The target is a DUF2195 domain-containing protein from Bordetella flabilis.

Target sequence: MAALVALAPGSAHAAPVAPLTLDNPLQACLAIRPGLRTTTGGMLLQDIALDVNKPVGACGCTSAMLDYRAEVVLEGGRRSALQQGRFGATSSGTRTLTLASDTRLVGDRPIALSLHCAPAD

Starting nanobody, numbered sequentially along the chain: EVQLLESGGGLVQAGDSLRLSCAASGRTFRIHFMGWFRQAPGKEREFVAAITTIDGSTYYADSVKGRFTISRDNAKNTVYLQMNSLKPEDTAIYYCAAPRGIIITGADYPDLYNYWGQGTQVTVSS

In silico complex, binder last:
Amino acid sequence: MAALVALAPGSAHAAPVAPLTLDNPLQACLAIRPGLRTTTGGMLLQDIALDVNKPVGACGCTSAMLDYRAEVVLEGGRRSALQQGRFGATSSGTRTLTLASDTRLVGDRPIALSLHCAPAD
Amino acid sequence: EVQLLESGGGLVQAGDSLRLSCAASGRTFRIHFMGWFRQAPGKEREFVAAITTIDGSTYYADSVKGRFTISRDNAKNTVYLQMNSLKPEDTAIYYCAAPRGIIITGADYPDLYNYWGQGTQVTVSS
């Protein structure tokens, strides 16, 4: 599908990338740029580049950690939970997130990735 | 929450131009990605164009490239679809839509869009 390649931001020399949305309510403090998506041991992993501009406390967080939630997007726009996790957000750099414990839970379907503040403790 | 309202539809003749508008409301929620879809009677909803506010990147379906231009007016929180050289095949209800966040890849997947307008009819007669 040429349209999928034409709709992706970035380089034209990559294979079509599975659909992805990112909901970042902390954009005043940090930006996230998705990178390579890989399969390791049947798990689906997603690299992200994290650009921290302000401590996340400036965005209302009470922890320096962030939580993420990955969901598969089903026909009709319904979402089904895949994975949740936590990563450090005090410095810029690369993080690797688990999107799914089993790639068969996703197939070629879109993934919705969202961030939120982690609880204190 | 976000509300989207399309306007600018109407009846035109082949070869004419028309400009659609999509106004987003919701002062504290900024729309970072907006898309246009269309649906003709008896057909599936079809992606038309999208624009991101992050870097101004635009995306177009092959069927409209070179004829349609998507743009944004930051002062009015409004996205426009300029449709030139209209054909009868462009006849459809045109919908604007937005995801909760941004679409990294898959702008042509309607299921990634959370907010939809009510649509505006465009009819192109021969």

None of these binders has been made or assayed, so every structure and every effect on binding is a prediction.

The first mutant combines I102F, I104L and A107L in the binder's CDR3 loop. Ile102 and Ile104 form backbone hydrogen bonds with target Leu22 and Leu20, respectively, and the Ile104 side chain nestles against Leu20, Leu22 and Pro34. Ala107 has no lasting contact. The combination is predicted to be severely damaging, and no reliable complex emerges. Isoleucine branches close to the backbone and favors an extended chain, so losing two may weaken the pairing with the target's strand.

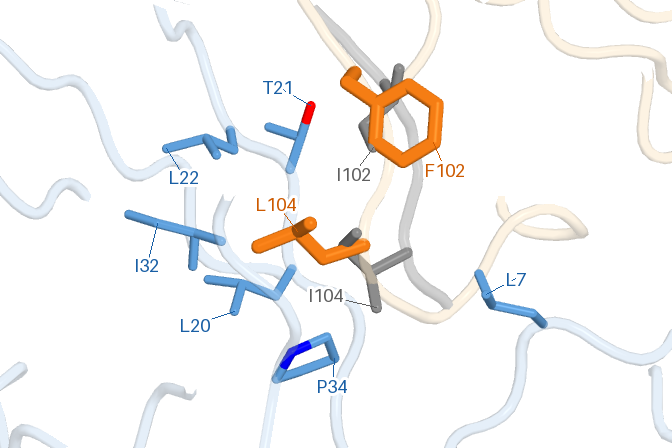
I104L and I102F near target Leu20, Leu22 and Pro34, with old side chains gray, new ones orange and target residues blue. Throughout, dashed lines are the polar contacts of just the one model drawn; the text counts only contacts that most of the models share.

N114Q lengthens a CDR3 side chain that only grazes target Arg79. It is predicted to be tolerated, with no real gain, and the starting design remains the running best. Glutamine still just brushes Arg79, while binder Asp111 loses its contact with Glu75 and its hydrogen bond to Gly76, apparently at little cost.

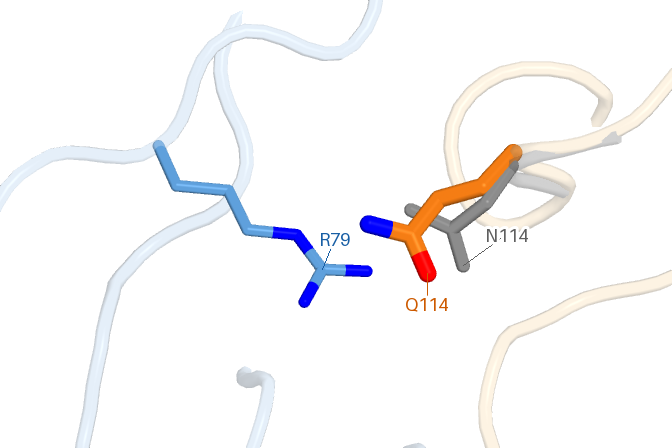
N114Q beside target Arg79.

G106D adds a charged side chain where a CDR3 glycine lightly touches target Pro19. Binding is predicted to be greatly impaired, with no dependable placement of the binder. The loop may need glycine's small size or its unusual backbone freedom.

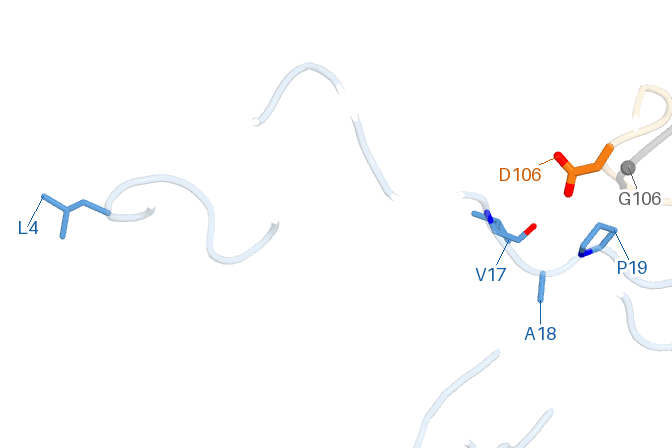
G106D near target Val17, Ala18 and Pro19.

Next, I54L in CDR2 joins P99L and N114Q in CDR3. Ile54 and Pro99 have no steady target partner, and Asn114 grazes Arg79. This mutant is predicted to improve binding and becomes the running best, with all three replacements carried forward. The binder shifts, bringing Leu54 against target Gln27, Leu99 against Thr21 and Gln114 against Arg79. Binder Arg30 gains a salt bridge to Asp23 and a contact with Pro25, while His32 and Arg100 lose their packing with Gln27 and Asp23, respectively. Since N114Q alone was neutral, the gain probably requires at least one of the leucines.

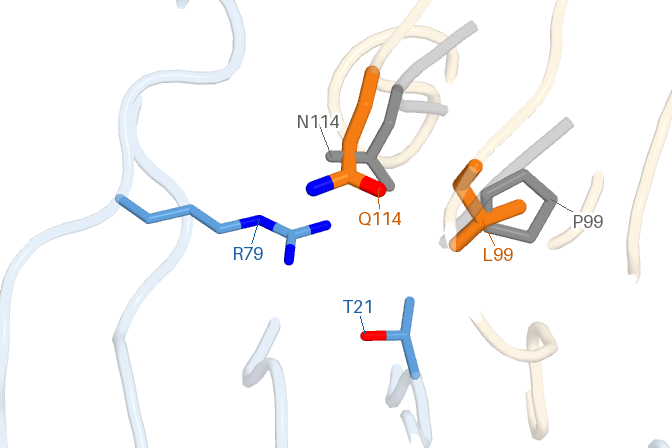
N114Q and P99L with target Arg79 and Thr21.

F33A, D55G and T105I alter all three binding loops. Phe33 and Asp55 make no steady target contact, whereas Thr105 hydrogen-bonds to the backbone of target Ala18 and Leu20. The set is predicted to be highly damaging, leaving the binding mode uncertain. Isoleucine lacks threonine's hydroxyl, but the other two replacements could also disturb the loops.

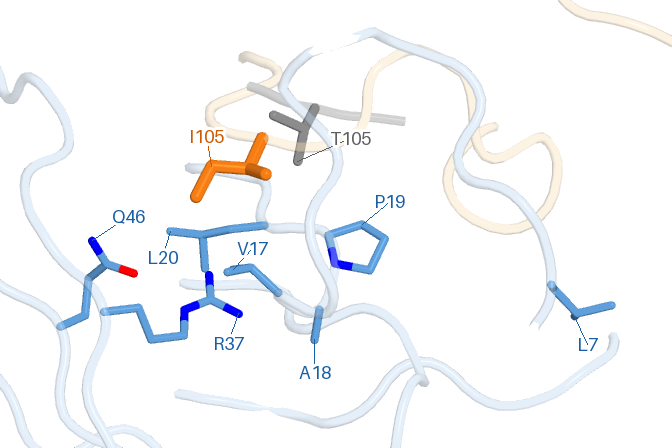
T105I near target Ala18, Pro19 and Leu20.

L112G removes a CDR3 side chain that rests on target Thr21, Val73 and Pro110. This single replacement is predicted to impair binding drastically, and the model finds no convincing complex. Leucine probably serves as a hydrophobic anchor, covering a patch that glycine cannot reach.

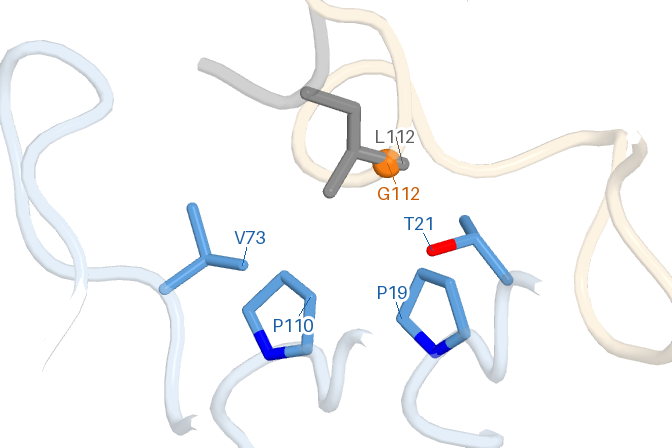
L112G with target Pro19, Thr21, Val73 and Pro110.

T105F puts an aromatic ring in place of the threonine bonded to the backbone of target Ala18 and Leu20. The prediction is that it impairs binding. The binder moves, and although the backbone-to-backbone bond with Leu20 survives, the other hydrogen bonds at this position vanish. A small side chain bearing a hydroxyl seems to suit this exposed stretch of target backbone.

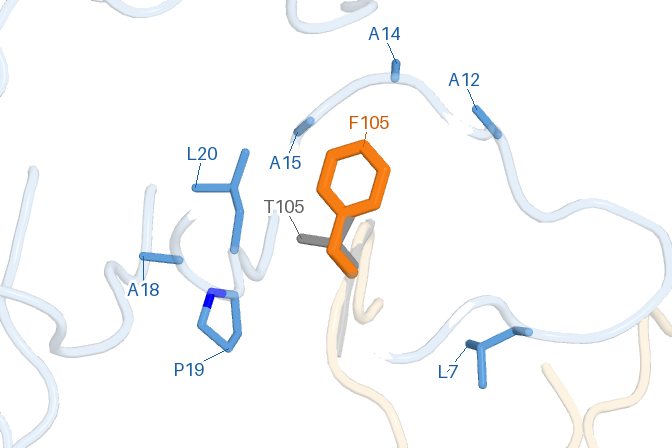
T105F near target Ala18, Pro19 and Leu20.

Another mutant carries R30F, R100W and I104M. Arg30, in CDR1, pairs with target Asp23 and touches Pro25, Arg100 brushes Asp23, and Ile104 sits against Leu20, Leu22 and Pro34. Together the replacements are predicted to be very damaging, and no trustworthy arrangement remains. Removing both positive charges near Asp23 could be responsible, as could trading compact isoleucine for flexible methionine.

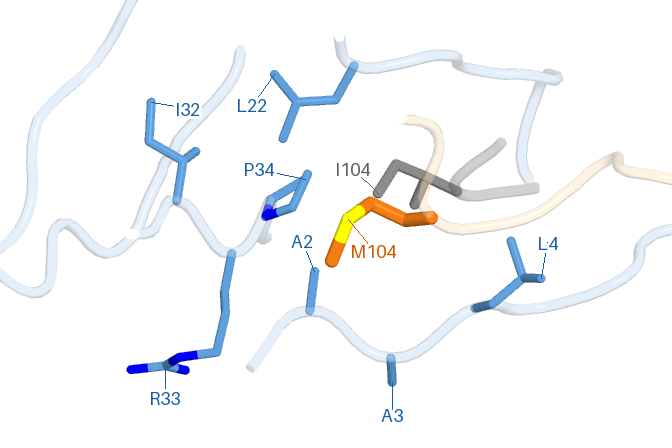
I104M, overlaid on the earlier design's pose, near target Leu22, Ile32 and Pro34.

D55M, Y109M and D111H come together. Asp55 has no steady partner, Tyr109 lies against target Pro19, and Asp111 touches Glu75 and hydrogen-bonds to the Gly76 backbone. This mutant is predicted to impair binding. Met55 finds no partner, Met109 touches Pro19 and Pro110, and His111 meets Pro110 instead of the Glu75 region. Losing the tyrosine ring or the aspartate's hydrogen bond may contribute, but the effects cannot be separated.

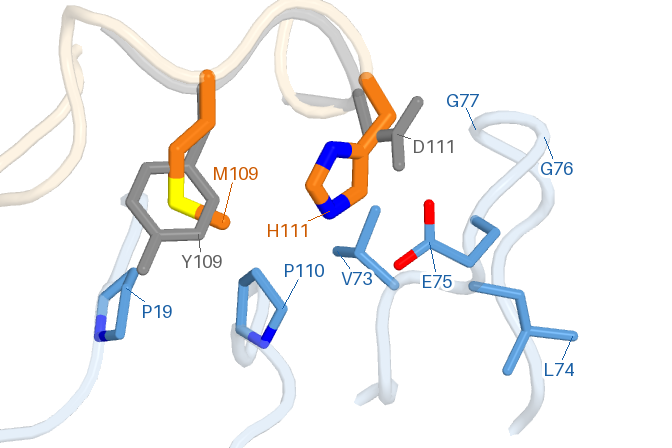
D111H and Y109M with target Pro19, Glu75, Gly76 and Pro110.

F33M changes a CDR1 residue that has no persistent contact with the target. It is predicted to be damaging. Methionine makes no steady contact either, so the interface offers no explanation. The ring may help support the binder's own loops.

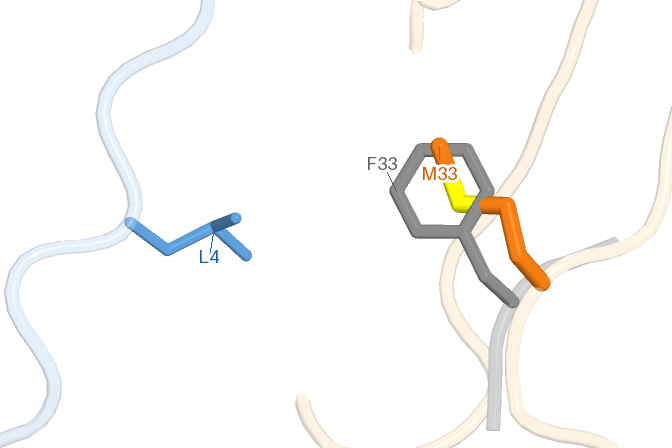
F33M with target Leu4.

The next mutant has L54I, D55G and Q114H. Leu54 leans on target Gln27, Asp55 has no regular partner, and Gln114 lies along Arg79. Binding is predicted to be impaired. Ile54 only skims Gln27 and Gly55 remains unpartnered, while His114 and the backbone of binder Asp111 both hydrogen-bond to Arg79. The new bonds seemingly fail to offset looser packing or a more flexible CDR2.

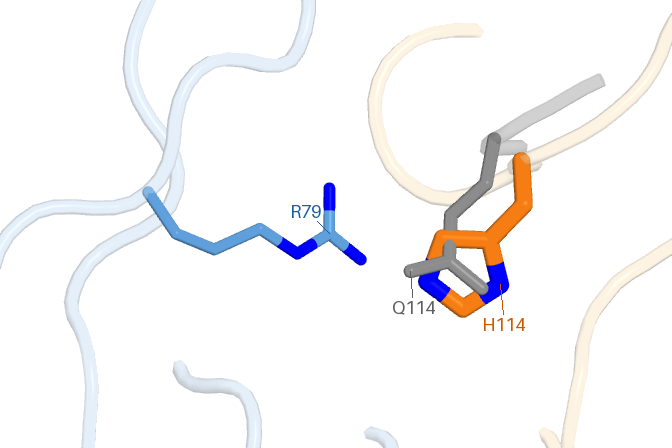
Q114H beside target Arg79.

Y59N swaps a CDR2 tyrosine with no steady target contact for a smaller polar residue. The replacement is predicted to be tolerated, changing little, and is not kept. Asparagine also stays out of the interface, suggesting that this ring contributes little.

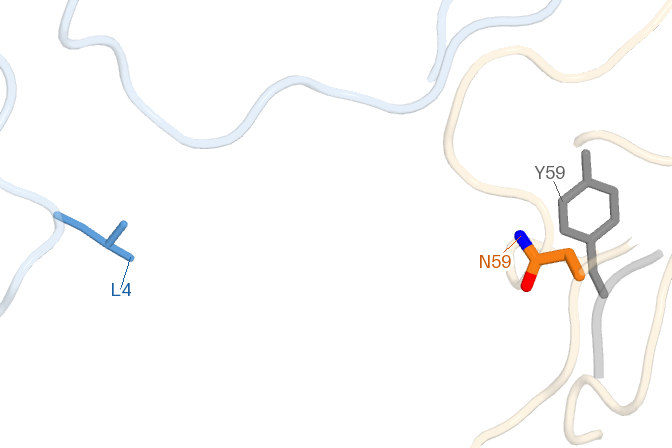
Y59N with target Leu4.

T52N changes another CDR2 residue without a steady target contact. It is predicted to be advantageous, and this mutant becomes the running best. Asn52 gains no target partner, so its contacts do not explain the improvement. An effect on loop shape is possible.

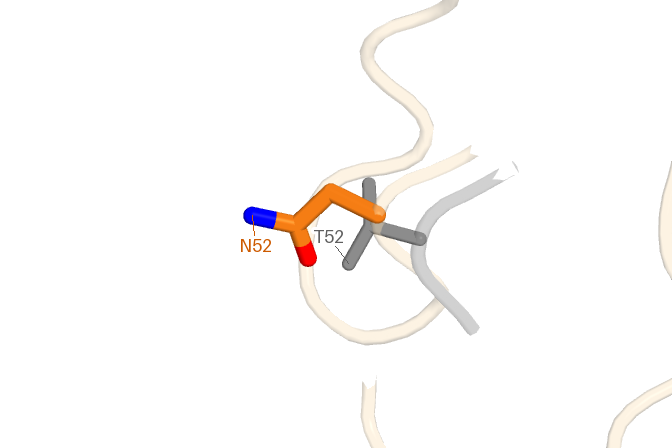
T52N, with no target residue close enough to be drawn.

G106L places a hydrophobic side chain on the glycine that skims target Pro19. A large impairment of binding is predicted, and the binder has no well-defined position. With both aspartate and leucine faring so poorly, the likely problem is size or backbone geometry rather than polarity.

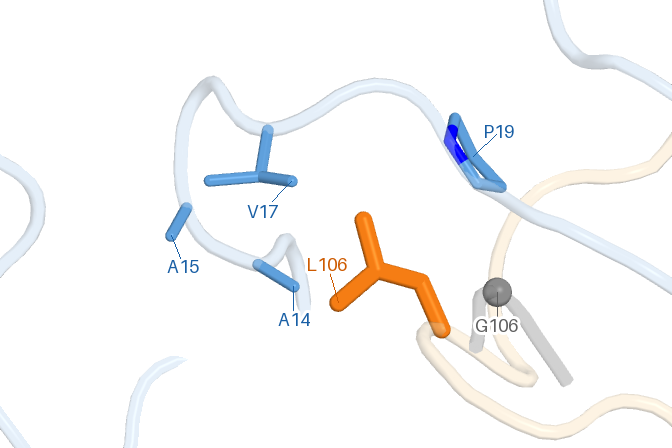
G106L near target Ala15, Val17 and Pro19.

I102R introduces a long, charged side chain at the residue whose backbone bonds with target Leu22. It is predicted to be severely damaging, with no credible complex. Arginine could form the same backbone bond in principle, so the side chain evidently matters. Isoleucine may hold the loop in shape for pairing, which would also fit the earlier mutant containing Phe102.

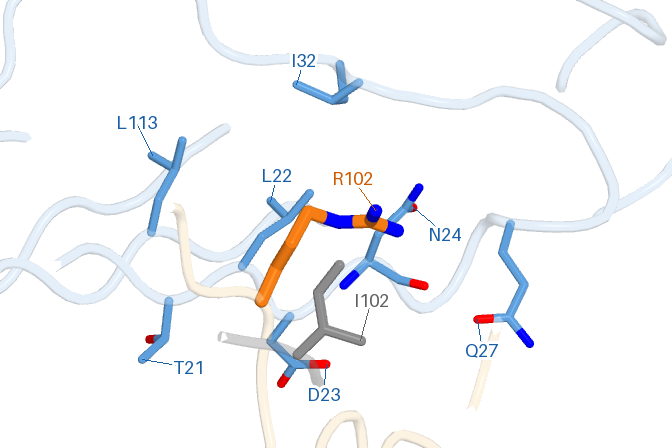
I102R, overlaid on the earlier design's pose, near target Leu22, Asp23 and Gln27.

Y109R replaces the tyrosine lying against target Pro19. This is predicted to impair binding, even though arginine touches both Pro19 and Pro110. Methionine reached the same pair in an earlier mutant that also lost ground. A flat aromatic ring probably suits proline better than a flexible chain does.

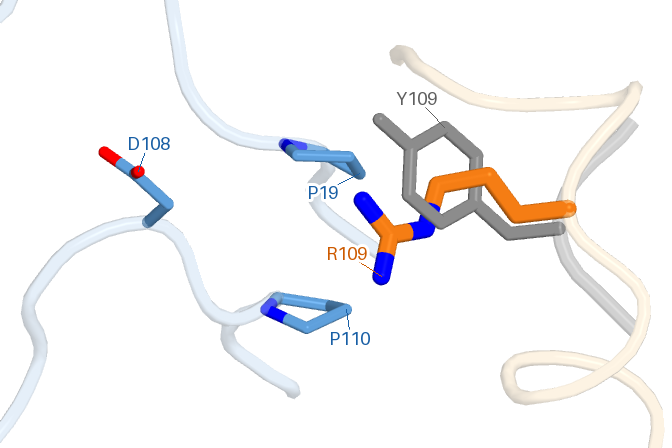
Y109R with target Pro19 and Pro110.

L99W, D111E and L112R all fall in CDR3. Leu99 contacts target Thr21, Asp111 now only brushes the stretch from Val73 to Gly77, and Leu112 covers Pro19, Thr21, Val73 and Pro110. The trio is predicted to be highly damaging, and the binder cannot be placed with confidence. A charge on Leu112's largely nonpolar patch is a plausible cause, though tryptophan may also crowd Thr21.

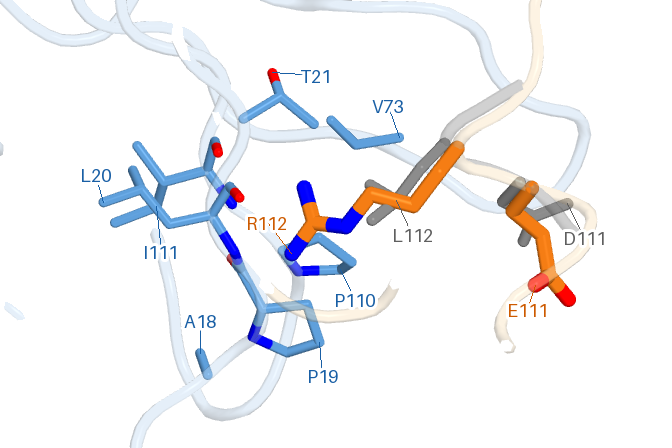
L112R and D111E, overlaid on the earlier design's pose, near target Thr21, Val73 and Pro110.

The best design overall carries T52N, I54L, P99L and N114Q. It is predicted to bind far better than the starting nanobody, and its interface is modelled with confidence.

Final sequence: EVQLLESGGGLVQAGDSLRLSCAASGRTFRIHFMGWFRQAPGKEREFVAAINTLDGSTYYADSVKGRFTISRDNAKNTVYLQMNSLKPEDTAIYYCAALRGIIITGADYPDLYQYWGQGTQVTVSS

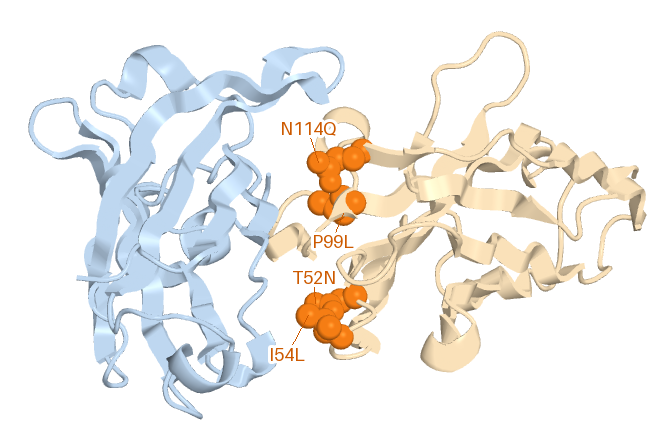
The whole final complex, with the target pale blue, the binder pale orange and side chains that differ from the start shown as orange spheres.

The predictions favor a binder whose CDR3 pairs, backbone to backbone, with the target strand from Leu20 to Leu22. Binder Ile102, Ile104 and Thr105 carry that pairing, with Ile104 also filling the hydrophobic site at Leu20, Leu22 and Pro34. Position 105 does best with a small hydroxyl-bearing side chain, and position 106 with glycine. Alongside, binder Leu112 covers target Pro19, Thr21, Val73 and Pro110, and the Tyr109 ring meets Pro19.

Around this core, the favored design offers Arg30 and Arg100 as salt-bridge partners for target Asp23, Leu54 for Gln27, Leu99 for Thr21 and Gln114 for Arg79, although none of these is shown to help on its own. The models also prefer binder Phe33 and Asn52, despite their lack of steady target contact. They argue against arginine at 102 or 109, a bulky ring at 105, a side chain at 106, and removing the hydrophobic side chain at 112.